The starting design was a 71-residue minibinder against an RrF2 family transcriptional regulator from Sulfitobacter pacificus.

Target sequence: MQIDKFSDYALRVMMVLAVRSPQRASAREIAGVFGISENHVAKIATALVREGYVVSQRGRAGGLSLAIPAAEISVGALLRRIKSQPPVAECFAESGSCLIMPACGLRSPLKEAQEAFFAVLDGYSLADITKQQRALARLLPEPS

Starting design: GNSSRRREAIKFQILWYRLKFELYVKIYKALKKLAKKTGNEAYYKAAKEIKKDIKEVAKILKKLIKELESS

Structure prediction before any mutation:
Amino acid sequence: MQIDKFSDYALRVMMVLAVRSPQRASAREIAGVFGISENHVAKIATALVREGYVVSQRGRAGGLSLAIPAAEISVGALLRRIKSQPPVAECFAESGSCLIMPACGLRSPLKEAQEAFFAVLDGYSLADITKQQRALARLLPEPS
Amino acid sequence: GNSSRRREAIKFQILWYRLKFELYVKIYKALKKLAKKTGNEAYYKAAKEIKKDIKEVAKILKKLIKELESS
């Protein structure tokens, strides 16, 4: 069972923002830390802003910051909202196709394992999972 | 300058992989419990996959720590 790359990068962004809080971090800075594409980080940041988890400010003092306190961000909910869920379920709800009954969404054993994965993460806030990281970061010298 | 930025980057990467390791261990334990409770092979297969990922994360973490110590 693996977290997809988009979700993995989103958690990296959220961890950096939680560690840097209340200071902002740019998409370029985050991409540089992990050696990943700035374009990918920018796309992830756009999704996080759209979902209400991140604020993006323009200009010299700009950058990314958490829109909601880290303690109020459920990790499971975050990943469910940003994960590219198949639009198939929403299409089924909208179309009302006769082939697809609302009650016949069968739960396969593989889907049950995936739901257990997210259910574990529902038990943790962003503050919970970054507690050690925030504590250890305070021991690091500021580079500037 | 550049060596200070590289050390800072490595430290953040260590923080990330420690977090990932801890989360995957929690998920692994939950999947094993569900596999035993239900007898469902999908939970066994998912637990095996996460165990492989935990081992890979541990290897990456070891390399990063060694790189930080030698920098």

All structures and changes in binding described here were computed, and none was measured.

The binder's first helix supplied most of the interface. Ala9, Phe12 and Gln13 gathered around target Val33, and Lys11 lay against target Leu140. Leu15, Trp16 and Leu19 surrounded target Met15, while Lys20 formed a salt bridge with target Asp8. Farther along, Leu23, Lys26 and Ile27 covered the target surface from Phe117 to Tyr124. From the second helix, Ala42 and Tyr43 met the target between Pro109 and Ala116, and Ile50 rested on target Met1. This design served as the first lead.

Step 1 made two substitutions in the binder, Lys11Glu and Trp16Phe. Lys11 had rested on target Leu140, and Trp16 on target Leu11, Arg12, Met15 and Phe34. With this pair, the predicted association deteriorated sharply. Glu11 only grazed Leu140, and Phe16 no longer reached Leu11, although binder Tyr17 gained a hydrogen bond to target Arg12. Both new side chains offered less nonpolar surface, which may explain the loss.

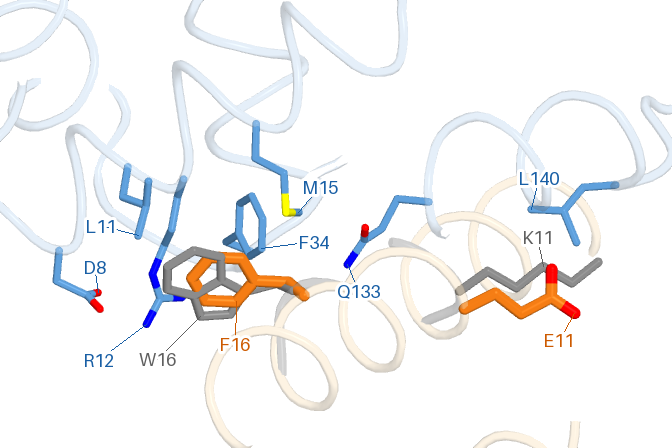
Trp16Phe and Lys11Glu near target Leu11, Met15, Phe34 and Leu140, with old side chains gray, new ones orange and target residues blue. These views use one predicted model apiece and draw its polar contacts as dashes; the description keeps to bonds found in a majority of the models.

Step 2 tried Ala9Ile and Asp53Glu. Ala9 had sat against target Val33, and Asp53 had brushed target Met1 and Gln2. The result was much weaker predicted binding. Glu53 settled against Gln2, but Ile9 hardly met Val33, and binder Gln13 lost its hold on the Val33 backbone and on target Phe34. The branched isoleucine may have pushed this end of the helix away.

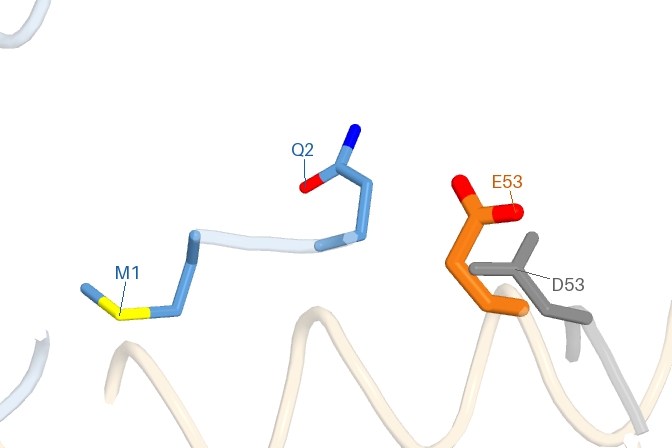
Asp53Glu beside target Met1 and Gln2.

Step 3 combined Lys11Tyr, Trp16Gln and Leu23Phe, replacing residues that had touched target Leu140, the patch around target Met15, and target Leu121, respectively. Modelled binding worsened greatly, and the binder shifted. Tyr11 hydrogen-bonded to the target backbone at Gln132 and Gln133, and Phe23 spread over target Val120, Leu121 and Tyr124. Gln16, however, engaged only target Arg12. The new contacts probably could not repay the loss of the tryptophan's broad nonpolar face.

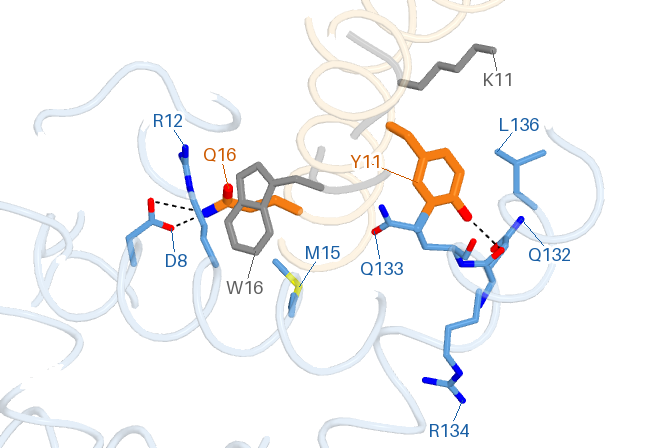
Trp16Gln and Lys11Tyr among target Arg12, Met15, Gln132, Gln133 and Leu136.

Step 4 introduced Gln13Val and Lys20Glu. Gln13 had hydrogen-bonded to the backbone of target Val33, and Lys20 had paired with target Asp8. Binding would probably be severely compromised by these substitutions, and the model could not place the binder reliably. Valine has no side-chain hydrogen-bond donor, and glutamate would face a like charge, so either could have been responsible.

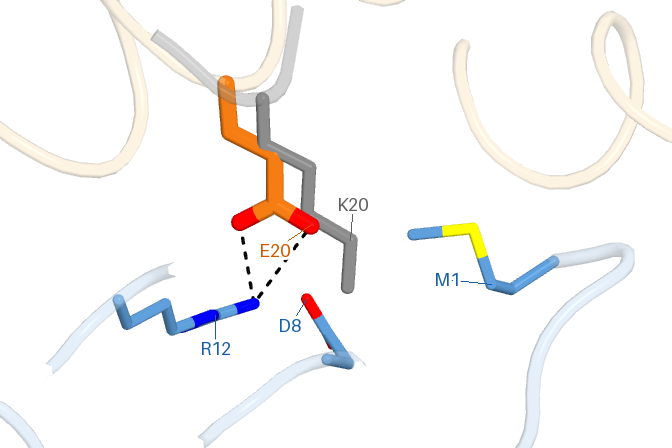
Lys20Glu with target Met1, Asp8 and Arg12.

Step 5 tested Tyr24Leu and Glu49Asn, whose original residues had only skimmed target Ile3 and Met1, respectively. With these two, the predicted association improved. Leu24 nestled against Ile3, Asn49 stayed marginal, and binder Trp16 added a contact with target Asp8. A compact aliphatic group may have fitted better beside Ile3, though removing a negative charge could also have helped. This variant became the current lead.

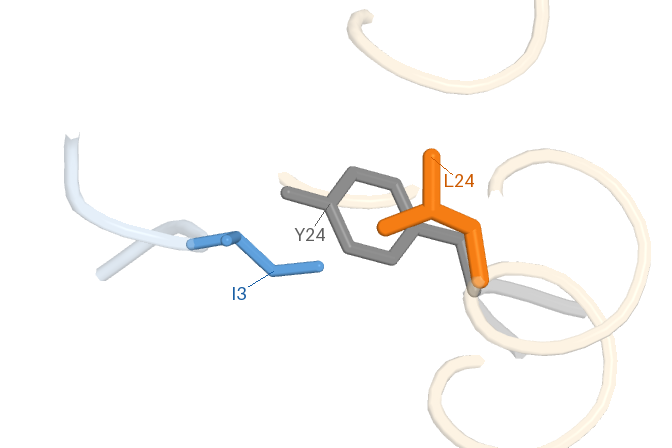
Tyr24Leu next to target Ile3.

Step 6 brought together Leu15Tyr, Leu31Ile and Ala46Gly. Leu15 had contacted target Met15, Gln133 and Leu136, while the other two lay loosely near target Ala113. Predicted binding came out essentially unaltered, so the lead was retained. In a shifted pose, Tyr15 kept Met15 and Leu136 and hydrogen-bonded to the backbone of target Ile129, and Ile31 met target Ala116. Binder Leu19 and Leu23 lost contacts, so gains and losses may have cancelled.

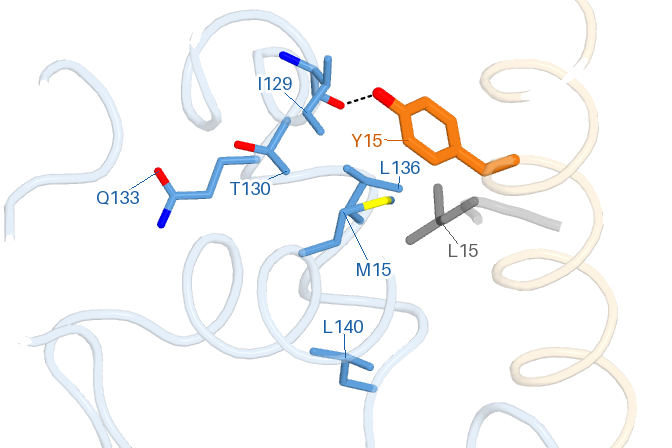
Leu15Tyr among target Met15, Ile129, Gln133 and Leu136.

Step 7 paired Leu23Ile with Ala42Leu. In the current lead, Leu23 lay on target Ile129 and Ala42 on target Pro109. Computed binding worsened markedly, with no trustworthy arrangement of the complex. Leucine may have been too large beside Pro109, or isoleucine the wrong shape at position 23, but neither idea could be checked.

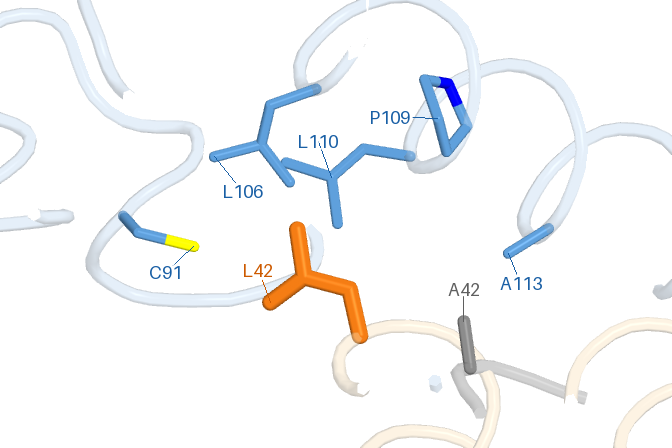
Ala42Leu near target Leu106, Pro109, Leu110 and Ala113.

Step 8 made Ala9Leu, Tyr43Trp and Ile50Met. Ala9 had touched target Val33, Tyr43 had covered target Glu112 and Ala113, and Ile50 had grazed target Met1 and Gln2. These changes would be expected to impair binding badly, and the binder's position was left uncertain. Crowding at position 9 or 43 was a plausible but unconfirmed cause.

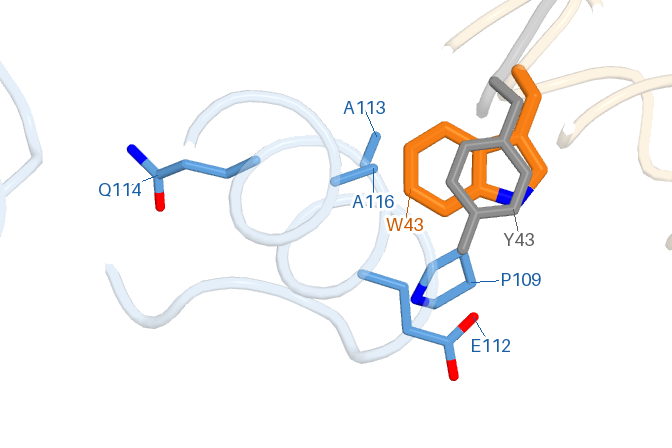
Tyr43Trp, overlaid on the current lead's pose, with target Pro109, Glu112, Ala113 and Ala116.

Step 9 placed arginines through Tyr17Arg and Lys26Arg. Tyr17 had lightly touched target Arg12, and Lys26 had both leaned on and hydrogen-bonded to target Tyr124. The predicted association deteriorated greatly, and no dependable placement emerged. Repulsion between binder Arg17 and target Arg12 was one possibility, and a poorer fit against Tyr124 another.

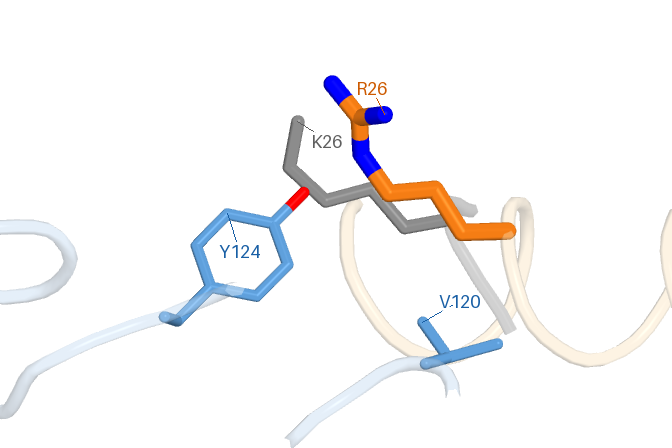
Lys26Arg beside target Val120 and Tyr124.

Step 10 combined Phe12Trp, Trp16Val and Lys20Arg. Phe12 had touched target Val19, Arg20 and Val33, Trp16 had spanned the patch from target Asp8 to Phe34, and Lys20 had paired with Asp8. The model gave far weaker binding. Trp12 kept the same partners, but Val16 reached only Phe34. Binder Arg20 preserved the salt bridge while approaching the like charge of target Arg12. Lost packing and repulsion probably both contributed.

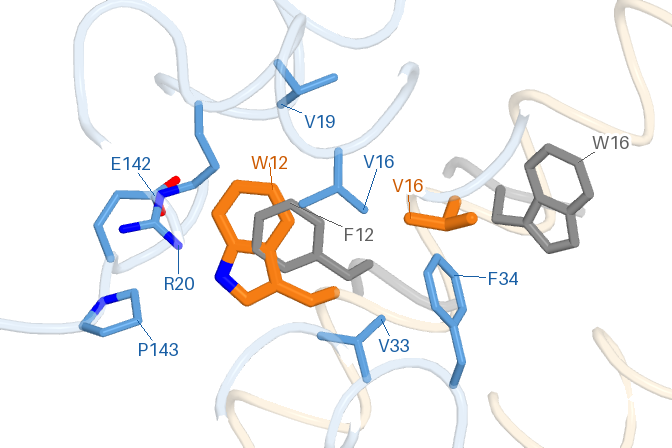
Phe12Trp and Trp16Val with target Val19, Arg20, Val33 and Phe34.

Step 11 tried Ala9Ile, Ala46Thr and Asp53Gly. Ala9 had rested on target Val33, while Ala46 and Asp53 had made faint contact near the target's N-terminus. Predicted binding worsened steeply. Ile9 still met Val33, Thr46 reached target Met1, and Gly53 had no lasting partner. These contacts did not explain the drop, although glycine may have destabilized the second helix.

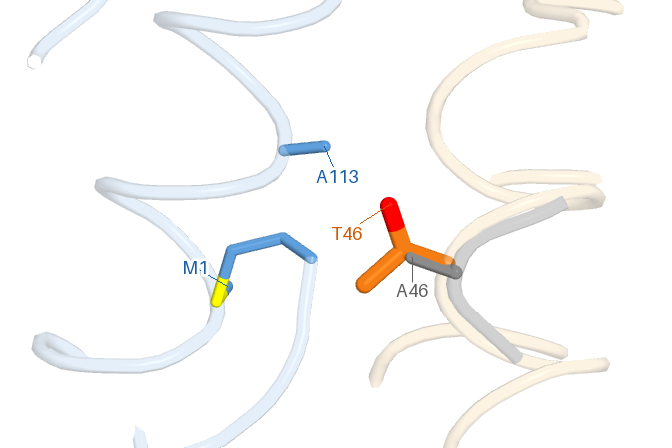
Ala46Thr near target Met1 and Ala113.

Step 12 introduced Ala9Ser, again beside target Val33, and Asn40Tyr, at a loop residue that had hydrogen-bonded to target Glu112. Binding would probably be compromised by this pair. Ser9 added a hydrogen bond to the Val33 backbone, while Tyr40 traded the Glu112 bond for contact with target Pro109. That trade, or serine's lower helix propensity, may have been the cost.

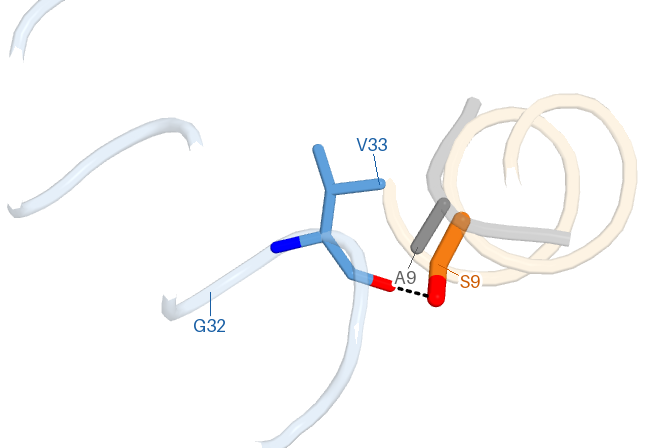
Ala9Ser beside target Gly32 and Val33.

Step 13 tested Phe12Leu, Arg18Tyr and Asp53Met. Phe12 had lain on target Val19, Arg20 and Val33, Arg18 had skimmed target Gln132 and Gln133, and Asp53 had skimmed target Gln2 and Ile3. With these three, the modelled association improved. Tyr18 both lay against Gln132 and hydrogen-bonded to it, Leu12 kept only Val33, and Met53 brushed Ile3. The tyrosine was the most visible gain, but its contribution was not isolated. All three were carried into the new lead.

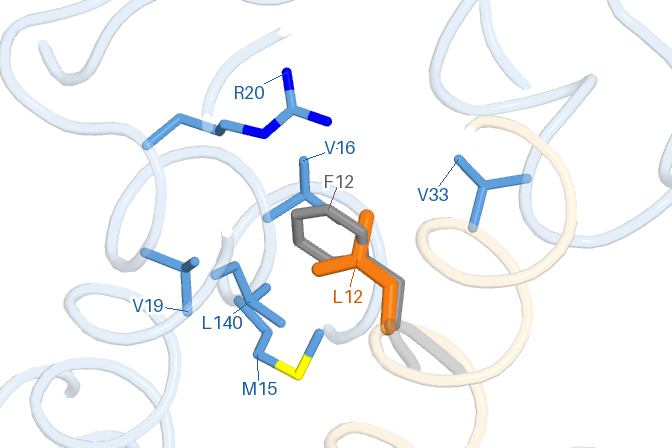
Phe12Leu with target Met15, Val19, Arg20 and Val33.

Step 14 made Trp16Phe and the reversion Leu24Tyr. In the current lead, Trp16 covered target Leu11, Arg12, Met15 and Phe34, and Leu24 lightly touched target Ile3. The pair produced weaker predicted binding. Phe16 kept all those partners and Tyr24 met target Phe117, but binder Leu15 lost its backbone hydrogen bond to target Gln133, and binder Leu19 left Met15 and Gln133. The center of the interface seemed to have loosened.

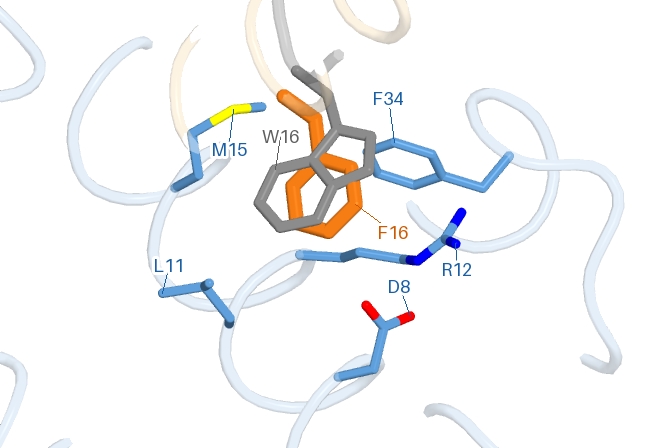
Trp16Phe among target Asp8, Leu11, Arg12, Met15 and Phe34.

Step 15 tried Asn40Lys and Ala42Ser, where Asn40 had hydrogen-bonded to target Glu112 and Ala42 had touched target Pro109. Computed binding held, and the lead stayed in place. Lys40 formed a salt bridge with Glu112, and Ser42 remained on Pro109. Each apparently did much the same job as its predecessor.

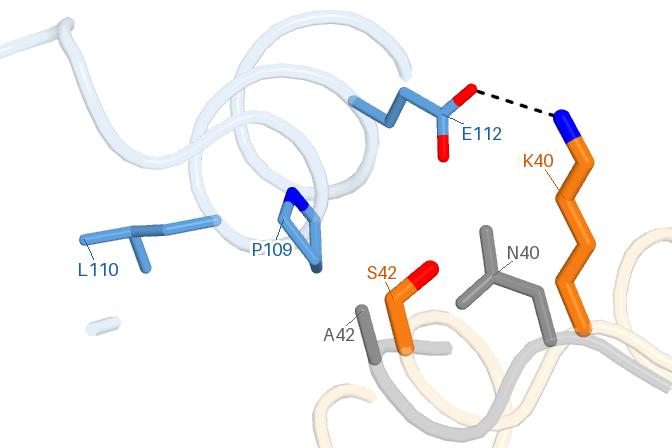
Ala42Ser and Asn40Lys near target Pro109, Leu110 and Glu112.

Step 16 repeated Trp16Phe and Leu24Tyr and added the reversion Asn49Glu, at a residue that had only grazed target Met1. Binding would probably be heavily compromised relative to the current lead. Phe16 kept its partners, Tyr24 made scant contact, and binder Leu15 and Leu19 again lost their hold on target Gln133. The drop exceeded that of step 14, suggesting that asparagine suited position 49 better in this background, although the faint contact of Glu49 with Met1 did not show why.

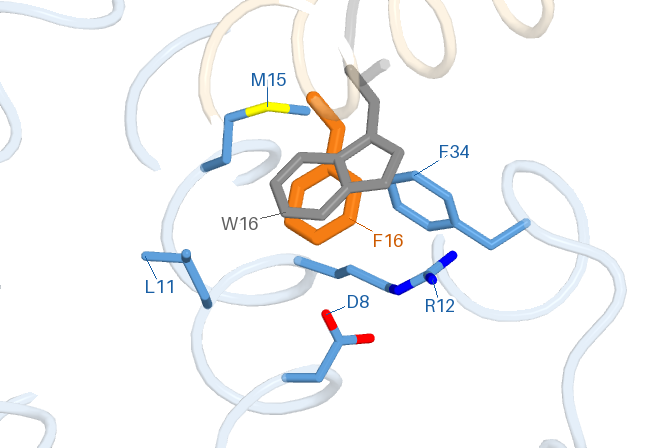
Trp16Phe with target Asp8, Leu11, Arg12, Met15 and Phe34.

Step 17 paired Lys11Glu with Glu22Phe. Lys11 had lain on target Leu140, and Glu22 had no consistent partner. With these substitutions, the predicted association deteriorated. Phe22 reached target Tyr124 and Gln132, but Glu11 left Leu140, and binder Leu15 came off target Met15. As in step 1, glutamate seemed a poor substitute for lysine's long aliphatic stem.

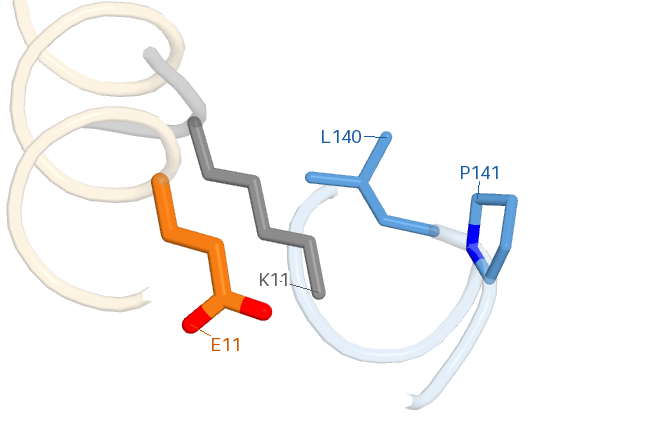
Lys11Glu beside target Leu140 and Pro141.

Step 18 combined Tyr17His, Leu19Met and Ile50Ser. Leu19 had contacted target Met15, Ile129 and Gln133, while Tyr17 and Ile50 had brushed target Arg12 and Met1, respectively. Weaker binding was predicted. Met19 exchanged Gln133 for target Leu11, and His17 and Ser50 fell out of contact. Several small losses may have added up, possibly including packing within the binder.

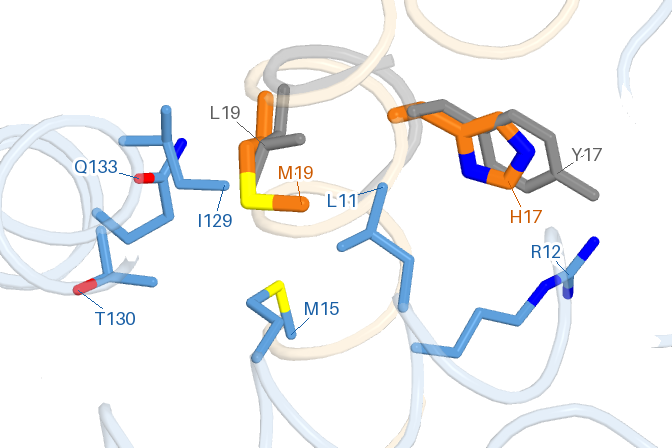
Leu19Met and Tyr17His among target Leu11, Arg12, Met15, Ile129 and Gln133.

Step 19 made Trp16Phe, on the patch around target Met15, together with Ala30Gly, at a residue that had just reached target Val120. Modelled binding worsened greatly. Phe16 retained the tryptophan's partners and Gly30 touched nothing consistently, so the contacts explained little. A smaller ring and a glycine within the helix could each have been costly.

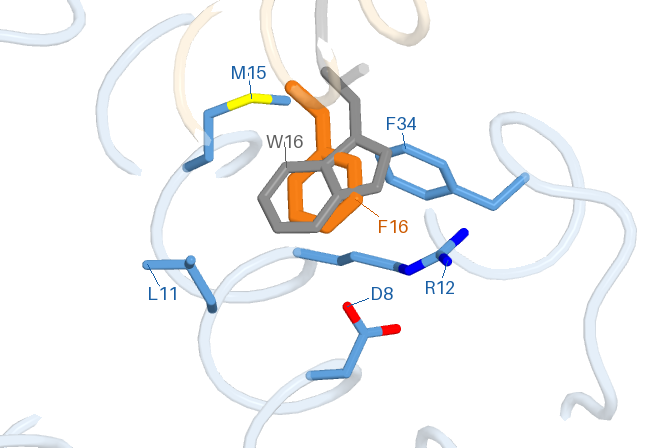
Trp16Phe shown against target Asp8, Leu11, Arg12, Met15 and Phe34.

The best design was the lead from step 13, carrying Phe12Leu, Arg18Tyr, Tyr24Leu, Glu49Asn and Asp53Met. It was predicted to bind far better than the starting design, and its interface was modelled with confidence.

Final design: GNSSRRREAIKLQILWYYLKFELLVKIYKALKKLAKKTGNEAYYKAAKNIKKMIKEVAKILKKLIKELESS

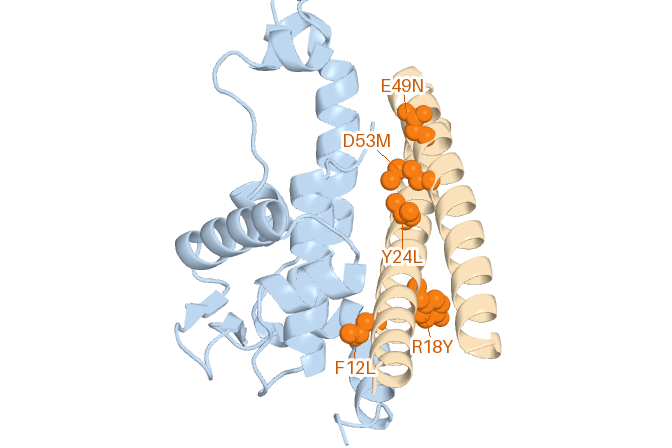
The whole final complex, with the target pale blue, the binder pale orange and the side chains that differ from the start as orange spheres.

Overall, the predictions favored a helix that presented nonpolar side chains to target Leu11, Met15, Phe34 and Ile129. Tryptophan at binder position 16 appeared central, since every variant replacing it fared worse, though it was never changed alone. Leu15, Leu19, Leu23 and Ile27 extended that surface, and tyrosine was tolerated at 15 in one combination. Polar anchors surrounded it: Gln13 to the backbone of target Val33, Lys20 to target Asp8, Tyr18 to target Gln132, and asparagine or lysine at 40 to target Glu112. Lys11 lay along target Leu140, Lys26 along target Tyr124, and Tyr43 over target Glu112 and Ala113.

At the margins, the predictions favored alanine at 9 and accepted leucine at 12, both beside target Val33, and a small residue at 42 against target Pro109. The improved designs placed uncharged Leu24, Asn49 and Met53 near the target's N-terminus. Combinations to avoid included those with glutamate at 11 or 20, arginine close to target Arg12, bulk at 9 or 42, or glycine at 30 or 53. Because substitutions always came in groups, these preferences remained inferences.